Interviewer: The target is the HIT domain-containing protein from Acidaminococcus: MYCLFCRFVNRELPCRIVYETDQVLAYQDWNQWAELHIIVFPKAHIGLKDKGTAAYQQAVDAMEAAVPEIEKSCGMAKVFQVIRCEREPHITQNLDHFHYHILGSSDPEAQPPTDL

The starting nanobody, numbered sequentially along its chain, is: QVQLQESGGGLVQAGGSLRLSCTTSGFTDNTGIISWFRQAPGEEREFVGAISILEGITDYADSVEGRFTISRDNAKNTFYLQMNSLKTEDTAVYYCARKRIGRPHRYRPESYDVWGQGTQVTVSS

Predicted complex (target, then binder):
């Protein structure tokens, strides 16, 4: 499998994990758009083909439940944006793996970057 | 203060190899991207390749793909550019740089906030 997120789940590559349950993994992205740039994704490989299935809805529910826990665990005192993605071109490959971007700052008074 | 220093430049014959080093200091965590750029006289700085500090994920310009390799030491404070099958077109000052926080266009020099002083690589025919 050429999915970067599945490689993180399988510990084939290191990443800076900030939150993890049986269902989801979240890490601090290296190409930061903001001070805190967290990618969260289901551990199961959920892609476009899974839309409308029970597995897809279970992944959505787990991800939505994880967002506030992720904000707490990484000290995100200010949330700028949560972007919900089904597929995203990535630095090294095109990923078909459901994920969110959670963007924010540890400073409760921070303003979003102008290029966000 | 975050600082970068390149070393290892020199004169090499075409077809030869050279390894550059980028030593970092003042980094507070292991998040981010270190990139190599080069600049020939009268030219703009050109992206060569990048590595994510913790993950070790690399990306390369088309002109160097398959010939250049970026790696890092175990402590993740020194980054290497291994240059093989060198061509005269590779002659330039080589810089390492750290990508700034923000959503700028991918590998343009404006996306980088810390630069080394550069090291000269000269490839003779």

Designer: All structures and binding effects here are computed predictions, not experimental findings.

Interviewer: The binder's R103, in CDR3, lies against the target's W33 and D115, with a backbone hydrogen bond to D115. Does R103->S lose or gain affinity?

Designer: It gains predicted affinity and becomes the reference. The pose shifts: S103 makes a backbone-to-backbone hydrogen bond with target Q32, and binder H105 engages target N31 and W33. Binder R100 loses its salt bridge to target D115, and binder I101 leaves target A34. The smaller side chain may let the loop settle more comfortably.

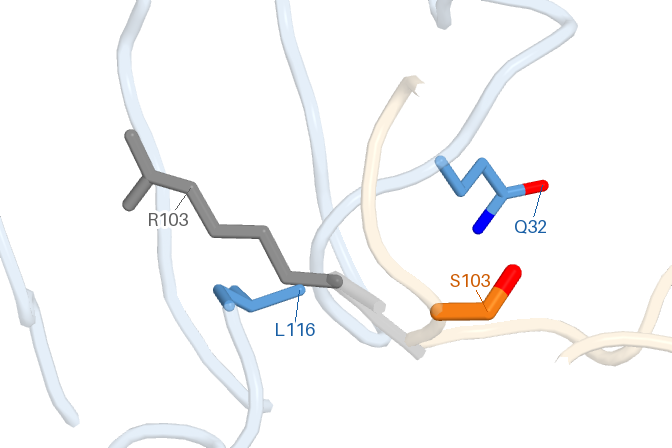
R103->S near target Q32 and L116, with the old side chain gray, the new one orange and target residues blue. Dashes in these pictures mark polar contacts in a single prediction; the text counts only contacts that most of the models share.

Interviewer: In the binder's CDR2, L54 touches target R16 and E55 touches target W30. How does L54->E/E55->F alter recognition?

Designer: Predicted recognition worsens sharply. The binder sits differently, with F55 against target L4 and L13 and no lasting partner for E54. Phenylalanine may draw the loop toward that hydrophobic patch, but the mutations' effects aren't separated.

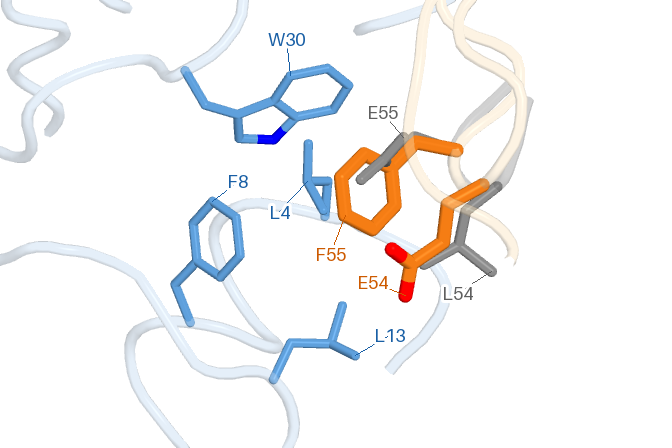
L54->E/E55->F with target L4, F8, L13 and W30.

Interviewer: The binder's G102 and S103 both hydrogen-bond to target Q32, backbone to backbone. Does G102->I/S103->G make a weaker binder?

Designer: Yes, it is predicted to be much weaker. I102 meets target A34 and binder D59 bonds to target T92, but both bonds to Q32 disappear. A branched residue at 102 may prevent a backbone shape that glycine allows.

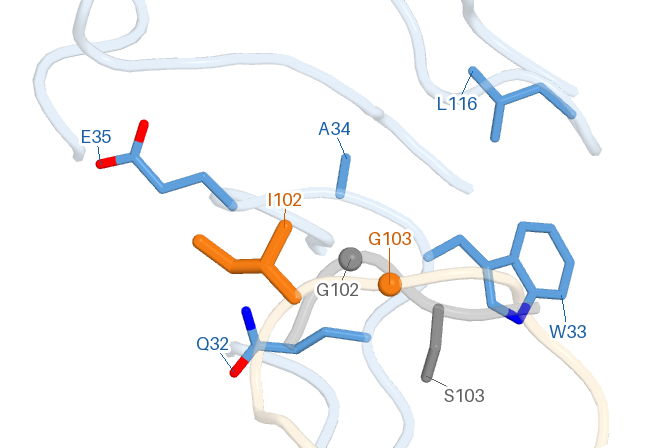
G102->I/S103->G with target Q32, W33, A34 and E35.

Interviewer: Binder I33, in CDR1, rests on target W30 and N31, and binder I57, in CDR2, on target F8 and W30. Does I33->L/I57->Y improve recognition?

Designer: No, modelled recognition is far worse. No reliable binding arrangement emerges, so contacts can't explain the loss. Reshaping two residues against the same tryptophan might spoil the fit.

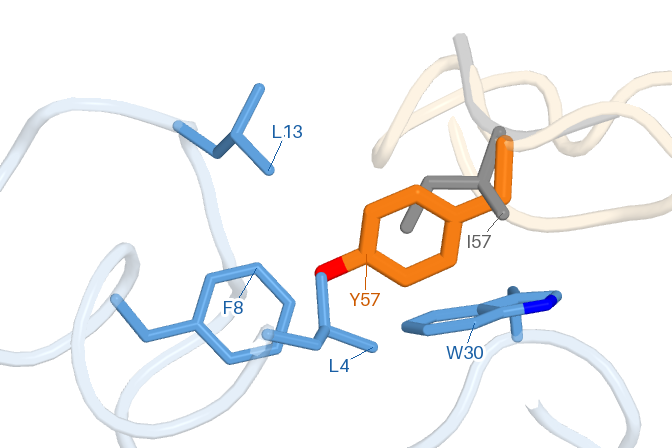
I57->Y with target L4, F8, L13 and W30.

Interviewer: Rate I33->A/S103->G, which trims the binder's isoleucine on target W30 and N31 and its serine bonded to target Q32.

Designer: Most likely very harmful to predicted binding. The binder can't be placed with confidence. Alanine probably leaves a packing gap, while glycine could loosen CDR3.

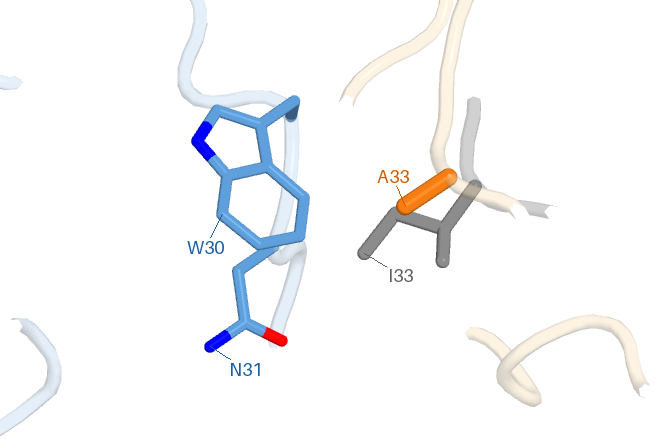
I33->A with target W30 and N31.

Interviewer: Binder K99, in CDR3, hydrogen-bonds to target N31, and binder G102 to the backbone of target Q32. Say we introduce K99->A/G102->I. Gain, loss or no real change?

Designer: A large predicted loss, with no dependable pose. Alanine can't supply lysine's side-chain hydrogen bond, and isoleucine restricts the backbone. Either could be responsible.

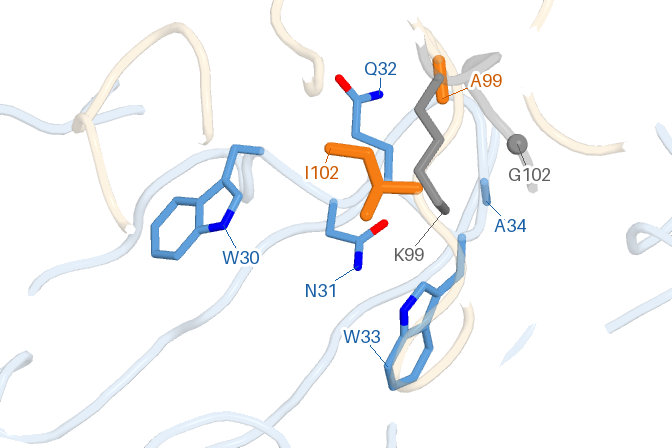
K99->A/G102->I with target W30 through A34.

Interviewer: Binder R106, in CDR3, has no steady partner in the reference. Does R106->Y lose or gain affinity?

Designer: Neither, by prediction, so the reference still carries only R103->S. Y106 just grazes target N31 and I91. Binder K99, I101 and P104 gain contacts with target Q32, A34 and N31 respectively, while binder S103 and H105 lose theirs. The exchanges seem to cancel.

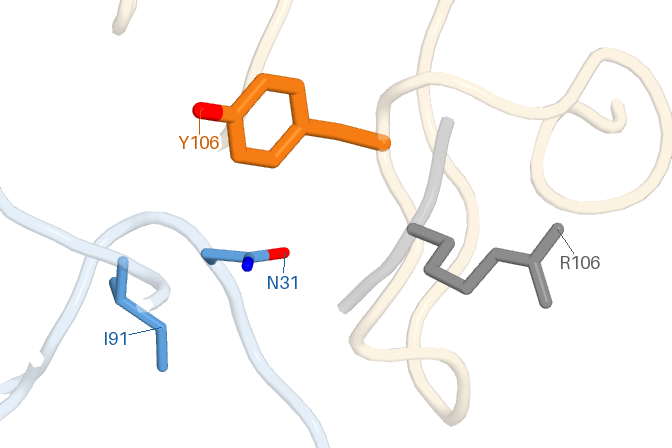
R106->Y with target N31 and I91.

Interviewer: In the binder's CDR2, S52 sits against target W30 and L54 against target R16. How does S52->A/L54->Q alter recognition?

Designer: Computed recognition worsens greatly. The pose is too uncertain to show why. Serine's hydroxyl may help shape the loop beside the tryptophan, though glutamine could share the blame.

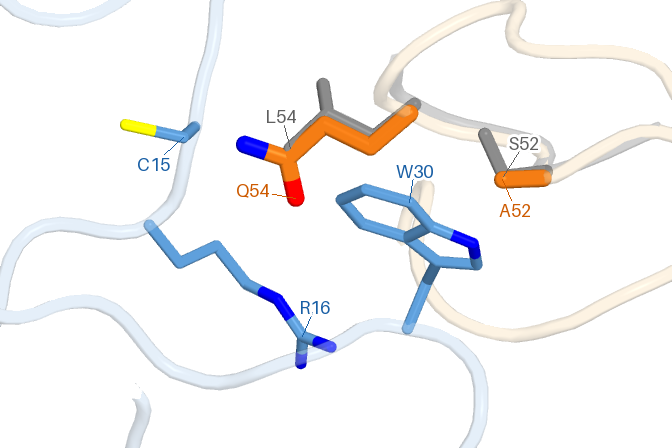
S52->A/L54->Q with target C15, R16 and W30.

Interviewer: Binder I57 touches target F8 and W30, while binder R106 has no stable contact. Does I57->Y/R106->Y weaken binding?

Designer: Predicted binding is stronger, in fact, and this becomes the reference. Y57 spreads across target F8, L13, P14 and W30 and hydrogen-bonds to the P14 backbone. Y106 only brushes target N31. Binder R100 regains its salt bridge to target D115 and binder I101 meets target A34 and E35, while binder S103 and H105 lose contacts.

Since R106->Y alone is neutral, Y57 probably brings the gain, its ring suiting the hydrophobic patch. That also makes I33->L the likelier problem in I33->L/I57->Y.

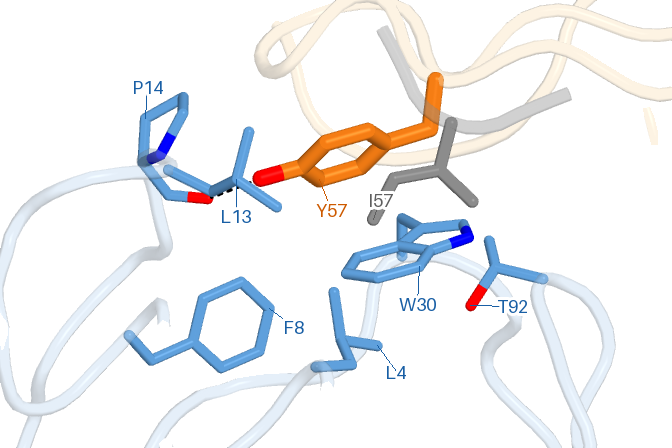
I57->Y with target F8, L13, P14 and W30.

Interviewer: Binder G32, in CDR1, skims target W30 and Q32, and binder Y57 covers that patch. Does G32->I/Y57->K improve recognition?

Designer: No, predicted recognition falls steeply, and no convincing complex forms. Lysine puts a charge where an aromatic ring fits, and isoleucine may crowd CDR1.

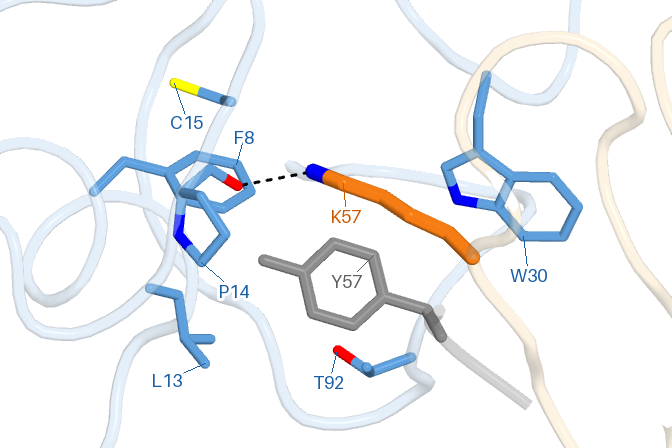
Y57->K with target F8, L13, P14 and W30.

Interviewer: Binder S52 contacts target W30, and binder Y106 lightly touches target N31. Rate S52->F/Y106->V.

Designer: Very harmful, most likely, according to the prediction. The binder's placement is unresolved. Position 106 contributes little contact, so I suspect phenylalanine is too bulky at 52.

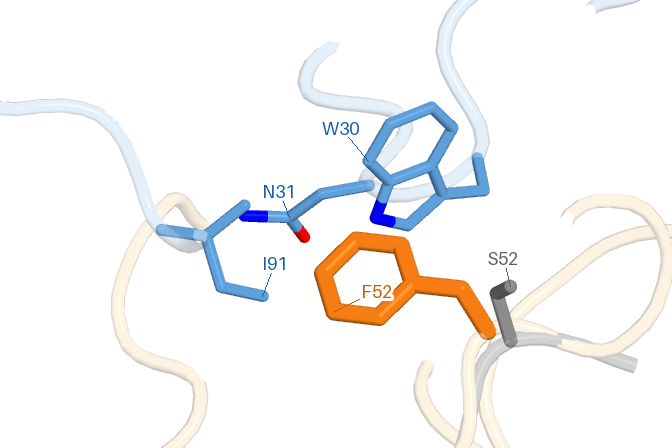
S52->F with target W30, N31 and I91.

Interviewer: In the binder's CDR3, P104 rests on target W33 and makes a backbone hydrogen bond to target N31, which binder Y106 brushes. Say we introduce P104->I/Y106->P. Gain, loss or no real change?

Designer: No real change in computed binding, so the reference stays. I104 keeps proline's contacts and adds packing and a backbone hydrogen bond with target D115, while P106 hardly reaches target N31. Binder R100 loses its salt bridge and binder I101 leaves target E35, which may offset the additions.

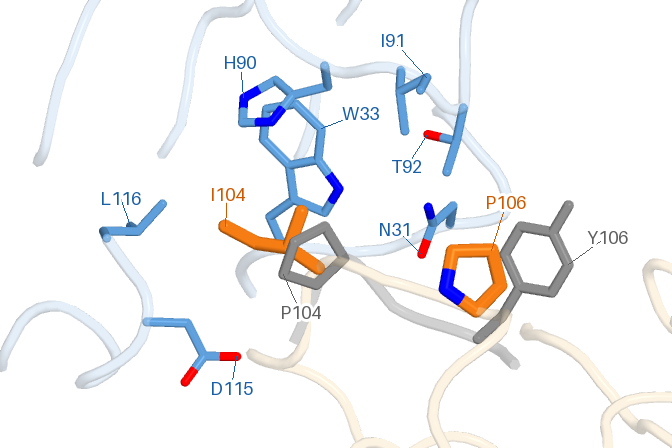
P104->I/Y106->P with target N31, W33, I91 and D115.

Interviewer: Binder N30, in CDR1, has no lasting contact, and binder L54 lies against target R16. Does N30->S/L54->E lose or gain affinity?

Designer: It gains predicted affinity, and both mutations enter the reference. Neither new residue holds a steady contact, but binder T31 now hydrogen-bonds to target R16 and touches target Q32. The benefit looks indirect: replacing leucine may free the arginine, or serine may reposition CDR1.

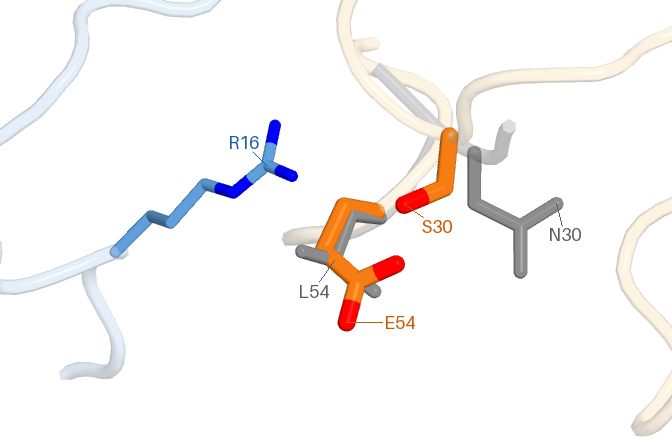
N30->S/L54->E with target R16.

Interviewer: The binder's K99 and P104 both hydrogen-bond to target N31, and the proline also touches target W33. How does K99->L/P104->V alter recognition?

Designer: Modelled recognition becomes far worse, with no trustworthy pose. Position 104 accepts isoleucine in another variant, so losing lysine's hydrogen bond is the likelier cause.

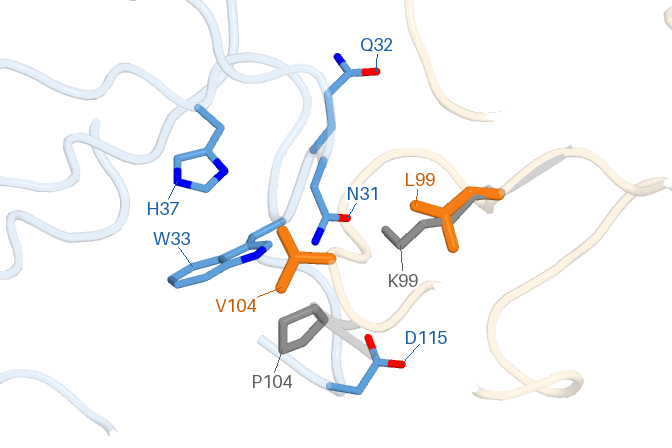
K99->L/P104->V with target N31, Q32, W33 and D115.

Interviewer: Binder Y57 covers the hydrophobic patch and bonds to target P14, while binder R100 forms a salt bridge with target D115. Does Y57->F/R100->Q make a weaker binder?

Designer: Yes, it is expected to be far weaker. In a different pose, F57 touches target L4, F8, L13, P14 and W30 without the hydrogen bond, and Q100 has no steady partner. Other variants lose the salt bridge without harm, which hints that tyrosine's hydroxyl matters, though this pair doesn't isolate it.

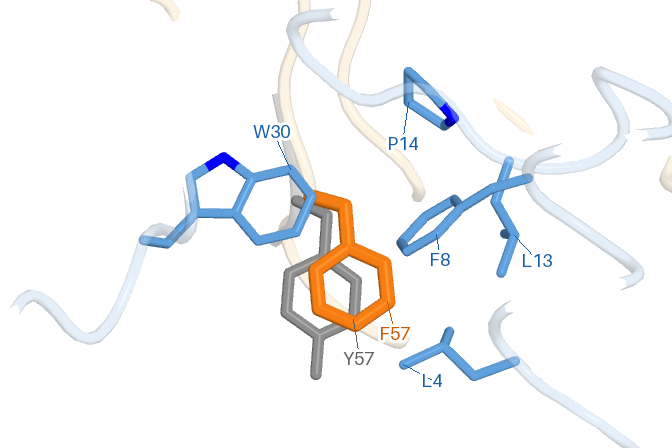
Y57->F with target L4, F8, L13, P14 and W30.

Interviewer: Binder E55 leans on target W30. Does E55->F improve recognition?

Designer: No, predicted recognition is about the same, so the reference keeps E55. F55 lies against target P14, C15 and R16, apparently an even trade. This variant contains both E54 and F55, the pair that fares so badly earlier, so their effect seems to depend on the surrounding sequence, perhaps on Y57 anchoring the loop.

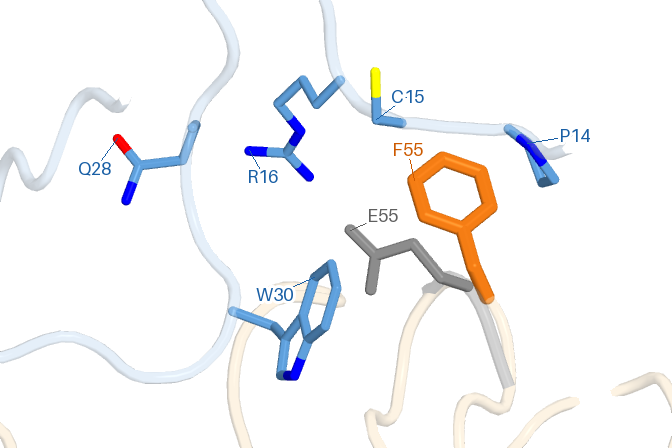
E55->F with target P14, C15, R16 and W30.

Interviewer: Which design is best overall?

Designer: The one carrying N30->S/L54->E/I57->Y/R103->S/R106->Y. It is predicted to bind far better than the start, with a confidently modelled interface. Its sequence is: QVQLQESGGGLVQAGGSLRLSCTTSGFTDSTGIISWFRQAPGEEREFVGAISIEEGYTDYADSVEGRFTISRDNAKNTFYLQMNSLKTEDTAVYYCARKRIGSPHYYRPESYDVWGQGTQVTVSS

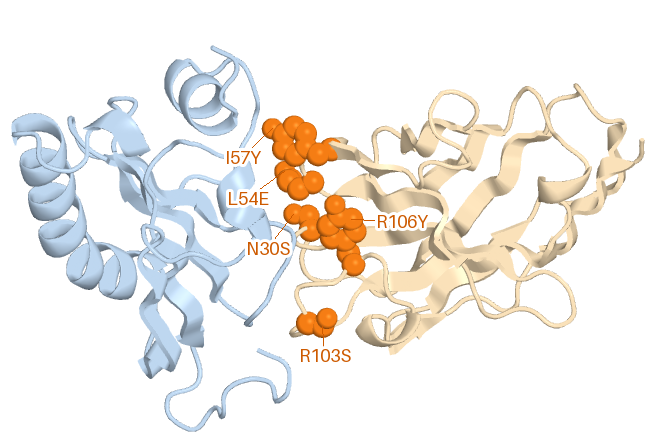
The whole final complex, with the target pale blue, the binder pale orange and side chains that differ from the start as orange spheres.

Interviewer: What does this target want from a binder?

Designer: The predictions favor a close fit around target W30, supplied by the binder's I33, small polar S52 and Y57. That tyrosine offers both a ring for target F8, L13 and P14 and a hydroxyl for the P14 backbone.

Along target N31 to E35, they favor a CDR3 with hydrogen-bonding lysine at 99, hydrophobic residues at 101 and 104, glycine at 102 for backbone pairing, and serine over arginine at 103. At the edges, binder D29 forms a salt bridge and binder T31 a hydrogen bond with target R16, while binder R100 pairs with target D115. Binder positions 55 and 106 can tolerate change.

The warnings come from paired mutations, so they are less certain. The predictions argue against reshaping the binder's I33 or S52, replacing Y57 with lysine or phenylalanine, making position 99 nonpolar, or adding bulk at G32 or G102.